# Side chains at the interface of a minibinder and archaeal uL13

The target is the archaeal large ribosomal subunit protein uL13: MTIIDGKNLKLGRLASNVAKRALEGEEIIIINSEKCVVTGNKKSVIKDKREMRQIGTRYKGPFLPKRADRIVKRAIRGMLPYKRKRGREAMARIRTHIGIPEEFVEQAKNAETVEEADLGVVLKKNYITIERLSREEGYE

The starting minibinder has 68 residues: GEEELFQRTLRLVEMNFDEYDPDKFRKAHAQESDMVIDAIALVFAYGPRTKEEAIEILREVAREFENQ

In silico complex, binder last:
Amino acid sequence: MTIIDGKNLKLGRLASNVAKRALEGEEIIIINSEKCVVTGNKKSVIKDKREMRQIGTRYKGPFLPKRADRIVKRAIRGMLPYKRKRGREAMARIRTHIGIPEEFVEQAKNAETVEEADLGVVLKKNYITIERLSREEGYE
Amino acid sequence: GEEELFQRTLRLVEMNFDEYDPDKFRKAHAQESDMVIDAIALVFAYGPRTKEEAIEILREVAREFENQ
Repeated sequence: MTIIDGKNLKLGRLASNVAKRALEGEEIIIINSEKCVVTGNKKSVIKDKREMRQIGTRYKGPFLPKRADRIVKRAIRGMLPYKRKRGREAMARIRTHIGIPEEFVEQAKNAETVEEADLGVVLKKNYITIERLSREEGYE
Repeated sequence: GEEELFQRTLRLVEMNFDEYDPDKFRKAHAQESDMVIDAIALVFAYGPRTKEEAIEILREVAREFENQ
């Protein structure tokens, strides 16, 4: 069982790391899931044909989960072969939490990080937290 | 550029929907920028059922950063 502190970890690199380890049989608990981040800026993320967007119908779903921990867990699911039993078994080895659950307070003192996912020093406008993303549906 | 970044992200989304192989998918990830992989992870968090839904979600992600 491994506890990973999600604070300031990039969602994509974290999800890829956790998915691989879970497929290999590792049991993983992610704490501070709401403090995970998504990096990017408007010039780098999207240059789709905006005209088509402006004249098309509005997006109608699916929507992000309200809870930040479920957002992180679903991102990991996308990196697993979830249509197959090994992917579903790997998914069952992964738990995500908002903040630090009381039962893990002592173990969280030695929570590991994922170095390749660490945000480092980045200007605030170049990332957004998962808890910020979840607020569009009323989550704080 | 920006169009190239979007097309690389779209290709990985299509790979996930067409013929998913987790090892091939992760190898392609290793060659991409953090922003591409974060965008893909966010698209997956929405749980799209089709490539078209995934593309729409990718467009919405860009709008979130435009308003900052």

All structures here are predicted, and every change in binding is calculated from them rather than measured.

## Helix 3 and the binder's C-terminal end

The first design, E32M + Y46W, ranks lower than the start. Binder position 32, in a loop, hydrogen-bonds to target R13 through its backbone, and methionine preserves that bond. On helix 3, Y46 lies against target F63 and L64; the larger tryptophan keeps both and also reaches K49 and M52. Elsewhere, binder I37 loses target R13, and binder E56 and I57 lose target Y59. The bigger ring may shift the binder, but the effects of the two swaps cannot be separated. The start remains the working design.

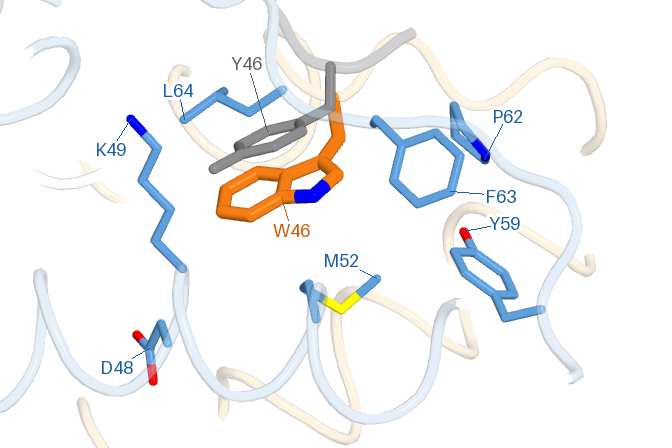
Y46W, with the old side chain in gray, the new one in orange, and target residues including K49, M52, F63 and L64 in blue. Throughout, dashed lines are the polar contacts of just the one model drawn; the description keeps to bonds found in a majority of the models.

A45V underperforms the working design in silico. The helix 3 alanine rests against target I71 and A75. Valine adds a contact with target L64 and a backbone hydrogen bond to R74, but farther along the helix, binder D38 loses its bond to the backbone of target L11 and binder M35 leaves target G40. A branched side chain probably takes up enough room to disturb how the helix sits.

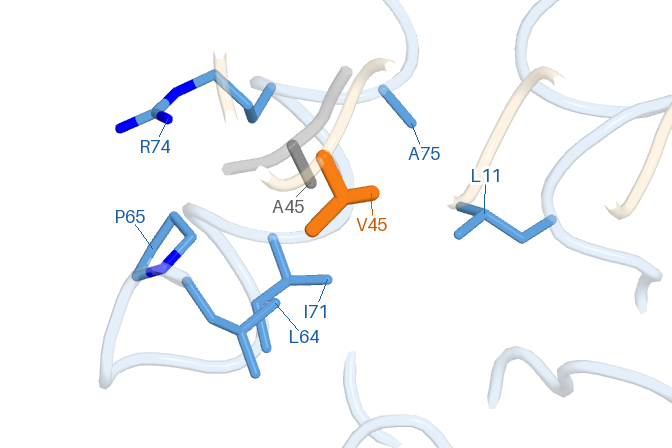
A45V among target L64, I71, R74 and A75.

With L42I, the ranking is essentially unchanged. Leucine, midway along helix 3, touches target L64 and L133, whereas isoleucine meets V38 instead, and binder I37 loses contact with target R13. One hydrophobic arrangement seems to serve about as well as the other, and L42 stays.

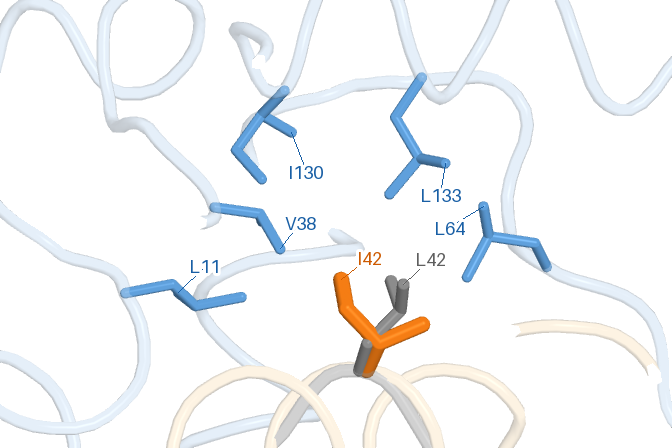
L42I beside target V38, L64 and L133.

The calculation strongly disfavors E66Q + Q68I. In the working design, E66 on helix 4 lies against target K42, while the terminal Q68 only grazes target K125, Y127 and I128. The swaps remove a negative charge and make the chain end hydrophobic. The model cannot place this variant reliably, so there are no new contacts to explain the drop or to tie it to either swap.

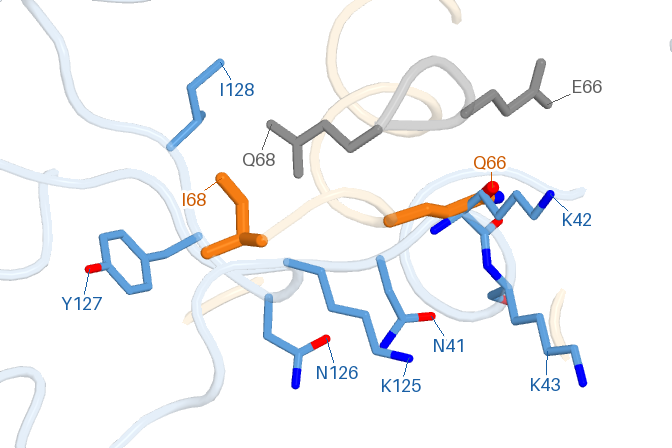
E66Q + Q68I, laid onto the earlier design's pose, near target K42, K125, Y127 and I128.

E56K + F65M ranks higher and becomes the working design. Both swaps are on helix 4. Position 56 reverses its charge but stays against target Y59. F65 spreads its ring across target V38, G40, N41, V45 and I128; methionine gives up that packing, and its backbone hydrogen-bonds to the backbone of N41. Binder A45 also loses target A75. A slimmer, more flexible side chain may let the helix end settle differently, although the charge reversal could equally account for the gain.

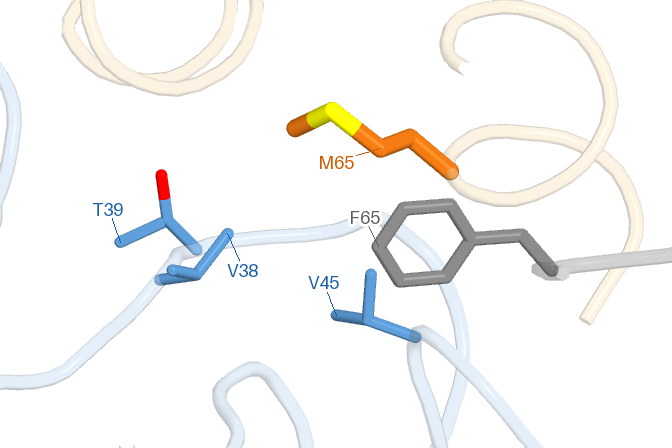
F65M, with the old binder laid onto the new pose, near target V38, T39 and V45.

## The target's G78 to P81 stretch

F44T is disfavored relative to the new working design. From helix 3, the phenylalanine ring covers target G78 and M79, while threonine reaches only G78. Glycine leaves its backbone open to a flat ring, and methionine is a good partner for aromatics, so the loss of this cover is a likely cause. Threonine is also a poorer helix former.

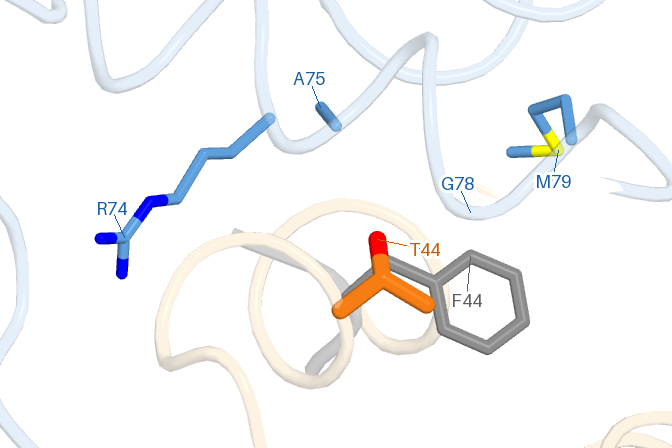
F44T facing target R74, A75, G78 and M79.

N16K outperforms the working design in silico and is carried forward. The helix 1 asparagine hydrogen-bonds to the backbone of target G78, and the longer lysine bonds to the backbones of both G78 and L80. A target helix ends here, and the free carbonyl oxygens at such an end suit a positive group, which plausibly explains the gain. Binder P22 also picks up target P81, while binder H29 loses its hydrogen bonds to target R13 and S16.

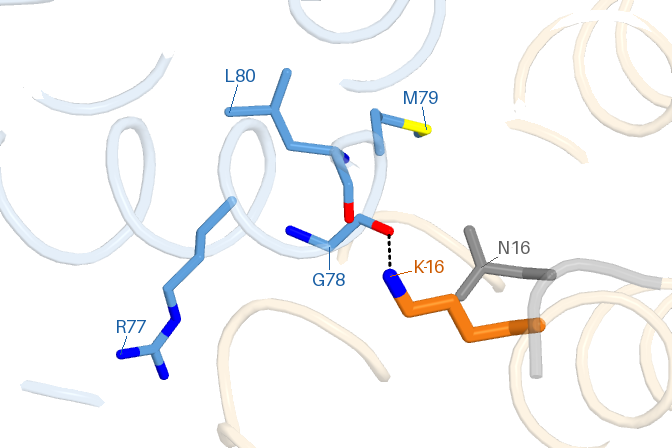
N16K beside target R77, G78, M79 and L80.

Y20F ranks level with the working design and is not adopted. In the loop after helix 1, either ring lies along target M79, L80 and P81, but only tyrosine can hydrogen-bond to the M79 backbone. The ring appears to do most of the work, perhaps because the hydroxyl's bond merely replaces one that water would make.

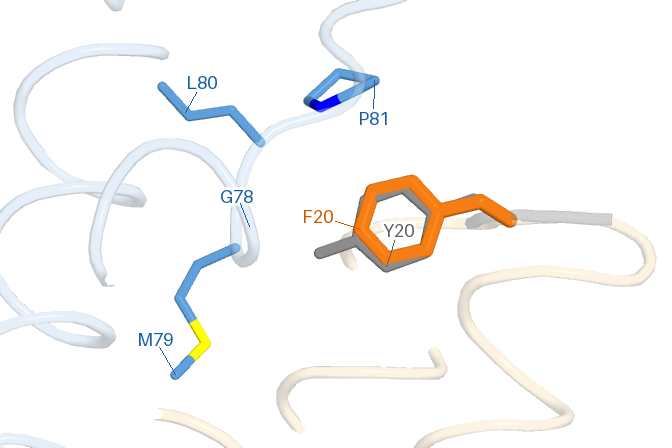
Y20F against target M79, L80 and P81.

## The end of helix 3 and the binder's tail

Y46R ranks far lower than the working design. Arginine touches the same target residues as tyrosine, P62, F63 and L64. Binder H29 even regains its backbone bond to target R13, and binder A45 its contact with target A75, so the contacts alone do not explain the fall. One reasonable inference is that this nonpolar patch offers a charged group little in return for the water it must shed.

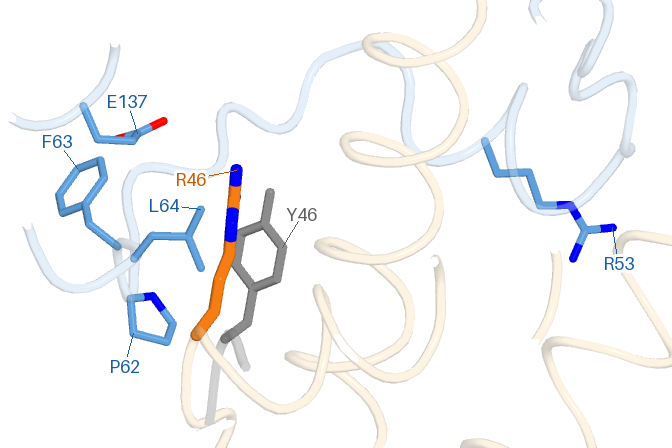
Y46R with target R53, P62, F63, L64 and E137.

The calculation is indifferent to Q68L. The binder's last residue now only brushes target N41; as leucine, it lies against target G40 and I128 and makes a backbone hydrogen bond to N126. Chain ends tend to be mobile, so the cost of holding this one still may offset the added contacts. The working design keeps Q68.

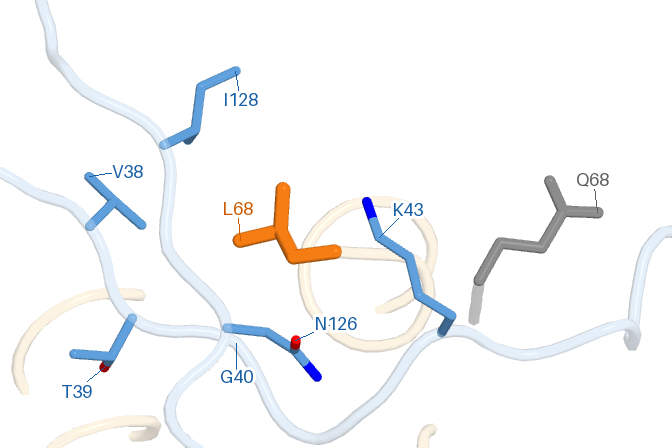
Q68L, with the old binder laid onto the new pose, near target G40, N126 and I128.

F44Q underperforms the working design in the calculation. Glutamine stays against target G78 and hydrogen-bonds to its backbone, and binder A45 gains a backbone bond to target R74. Position 44 no longer reaches target M79, however, and binder Y20 loses both its bond to M79 and its packing against M79 and L80. Threonine and glutamine share the loss of M79, which suggests that new hydrogen bonds do not make up for the ring's nonpolar surface.

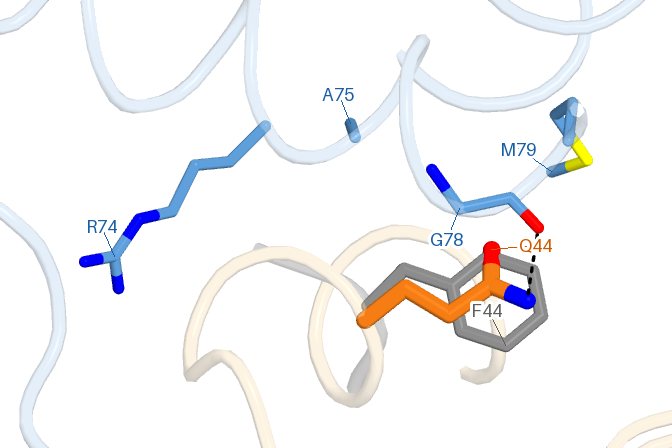
F44Q near target R74, A75, G78 and M79.

## The target's G12 and R13, and the interface rim

I37A is favored by the calculation and joins the working design. Alanine, early in helix 3, touches target G12 and R13 just as isoleucine does. The gains appear elsewhere, as backbone hydrogen bonds from binder H29 to target R13 and from binder A45 to target R74. A methyl group is enough to reach this surface, and removing the extra bulk probably lets the binder's backbone sit closer.

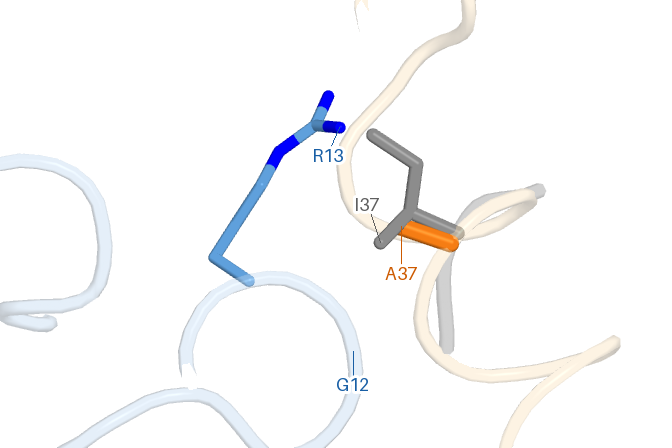
I37A opposite target G12 and R13.

H29Y + I57W underperforms this working design by a wide margin in silico. On helix 2, H29 touches target M79 and bonds through its backbone to target R13. Tyrosine keeps both, presses against target G12 and S16, and hydrogen-bonds to the G12 backbone. On helix 4, tryptophan retains the contact of I57 with target P62 and adds M52. Other gains include a salt bridge from binder D34 to target K125, but binder A37 loses target G12. Crowding near G12 is a possible cause, though this design isolates neither swap.

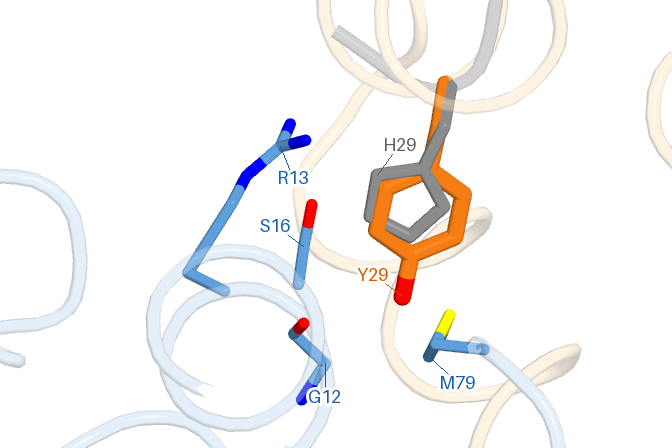
H29Y among target G12, R13, S16 and M79.

E64T makes no clear difference to the ranking and is left out. The helix 4 glutamate sits near target E51, another negative charge. Threonine removes that pairing and only skims target V45 and D48, while binder A45 loses its backbone bond to target R74. Either the repulsion is weak, as it often is near solvent, or the lost bond offsets the relief.

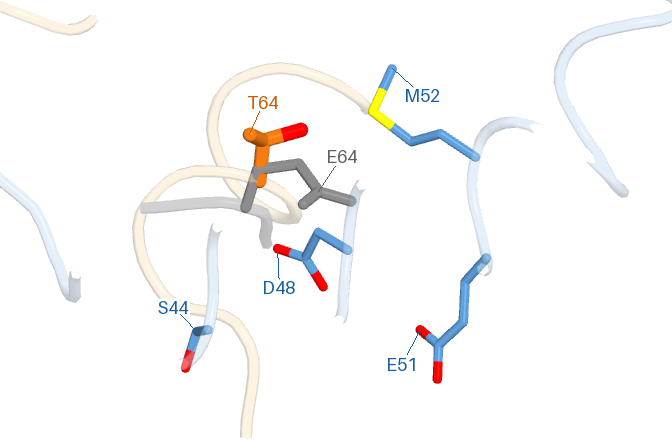
E64T near target S44, D48, E51 and M52.

Y20F + E64S also ranks about even with the working design. Phenylalanine again keeps the loop against target M79, L80 and P81 without the hydroxyl's bond, and serine trades the like charge at target E51 for a contact with I46. Binder K16 and E60 gain contacts with target G78 and M52, respectively, while binder F25 loses target M79. The result matches those of the earlier single swaps at these positions, and neither change is kept.

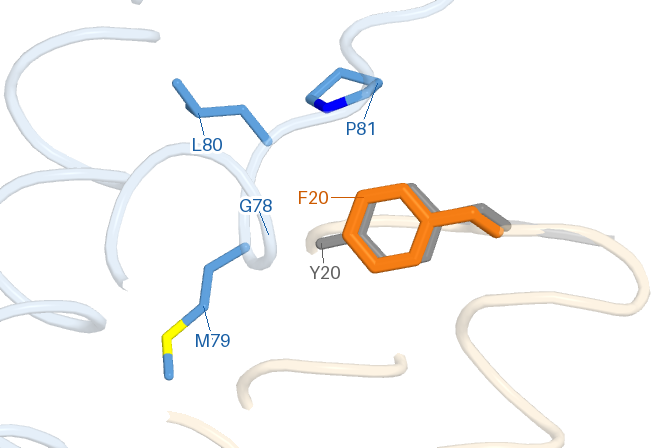
Y20F, from the paired swaps, beside target G78, M79, L80 and P81.

H29W ranks lower than the working design. Tryptophan keeps the helix 2 contact with target M79 and extends to G12 and S16, but the backbone bond to target R13 disappears. Binder L42 also shifts from target V38 to L64. Because this swap stands alone, it supports the inference that position 29 has little room for a ring larger than histidine's.

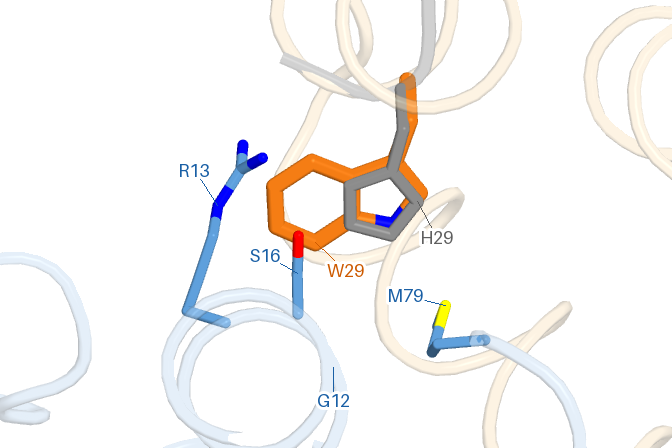
H29W beside target G12, R13, S16 and M79.

Y20F alone, now in the working design that carries A37, is neither favored nor disfavored. The bond to the backbone of target M79 goes, while the ring stays over M79, L80 and P81. Binder K16 gains a contact with target G78, and binder P22 with target L23. The hydroxyl looks dispensable in this setting too, but removing it brings no advantage, so tyrosine stays.

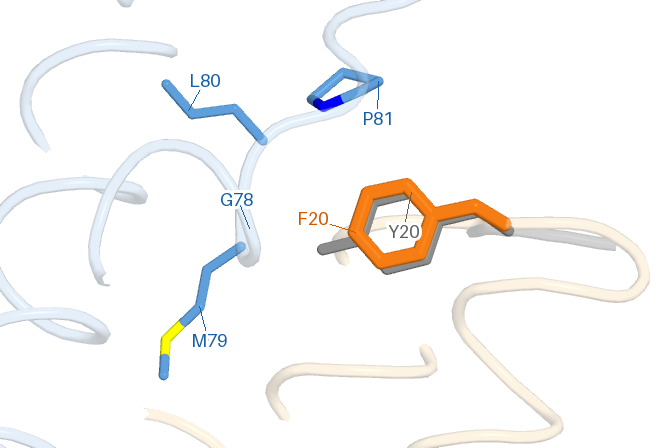
Y20F along target G78, M79, L80 and P81.

R26Y leaves the ranking about where it is and is not carried forward. The helix 2 arginine lies alongside target K20. Tyrosine keeps that contact, adds target L23 and M79, and hydrogen-bonds to the M79 backbone. It also removes a positive charge from beside a lysine. These changes look helpful, and the contacts do not reveal why no gain follows.

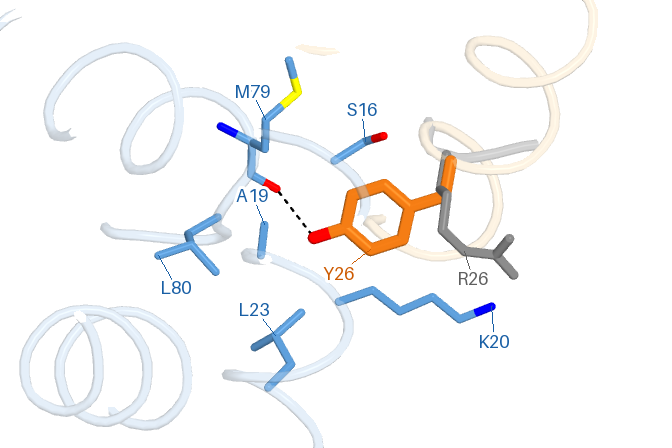
R26Y near target K20, L23 and M79.

## The interface as a whole

The best design carries N16K + I37A + E56K + F65M and ranks far higher than the start, with an interface that is predicted with confidence.

Its sequence is: GEEELFQRTLRLVEMKFDEYDPDKFRKAHAQESDMVADAIALVFAYGPRTKEEAIKILREVAREMENQ

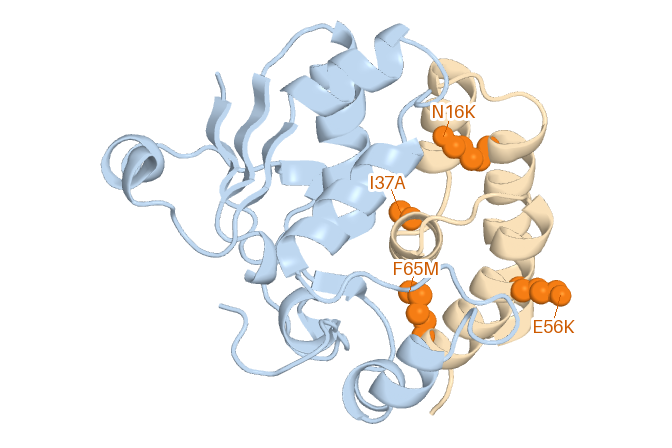
The whole final complex, with the target in pale blue, the binder in pale orange, and the side chains that differ from the start as orange spheres.

In the predictions, binder helix 3 carries the center of the interface. D34 forms salt bridges with target K10 and R13, and D38 hydrogen-bonds to the backbones of target L11, G12 and T39, although no swap tests either aspartate. The calculation favors alanine over a branched side chain at position 37, opposite target G12 and R13, and at position 45, beside target I71. It favors phenylalanine at 44 to cover target G78 and M79, and tyrosine at 46 for target P62, F63 and L64. Position 42 accepts leucine or isoleucine.

Around that helix, the predictions favor lysine at binder position 16 to reach the backbones of target G78 and L80, either tyrosine or phenylalanine at 20, and the compact histidine ring at 29. Binder K56 and M65 are supported only as a pair. The single swaps tried at binder positions 26, 64 and 68 matter little.

For predicted binding, the changes to avoid are a polar, nonaromatic side chain at 44, arginine at 46, and added bulk at 29, 37 or 45, along with the pairs E32M + Y46W, E66Q + Q68I and H29Y + I57W. As modelled, this target favors rings over its nonpolar patches and small side chains where the two backbones come close.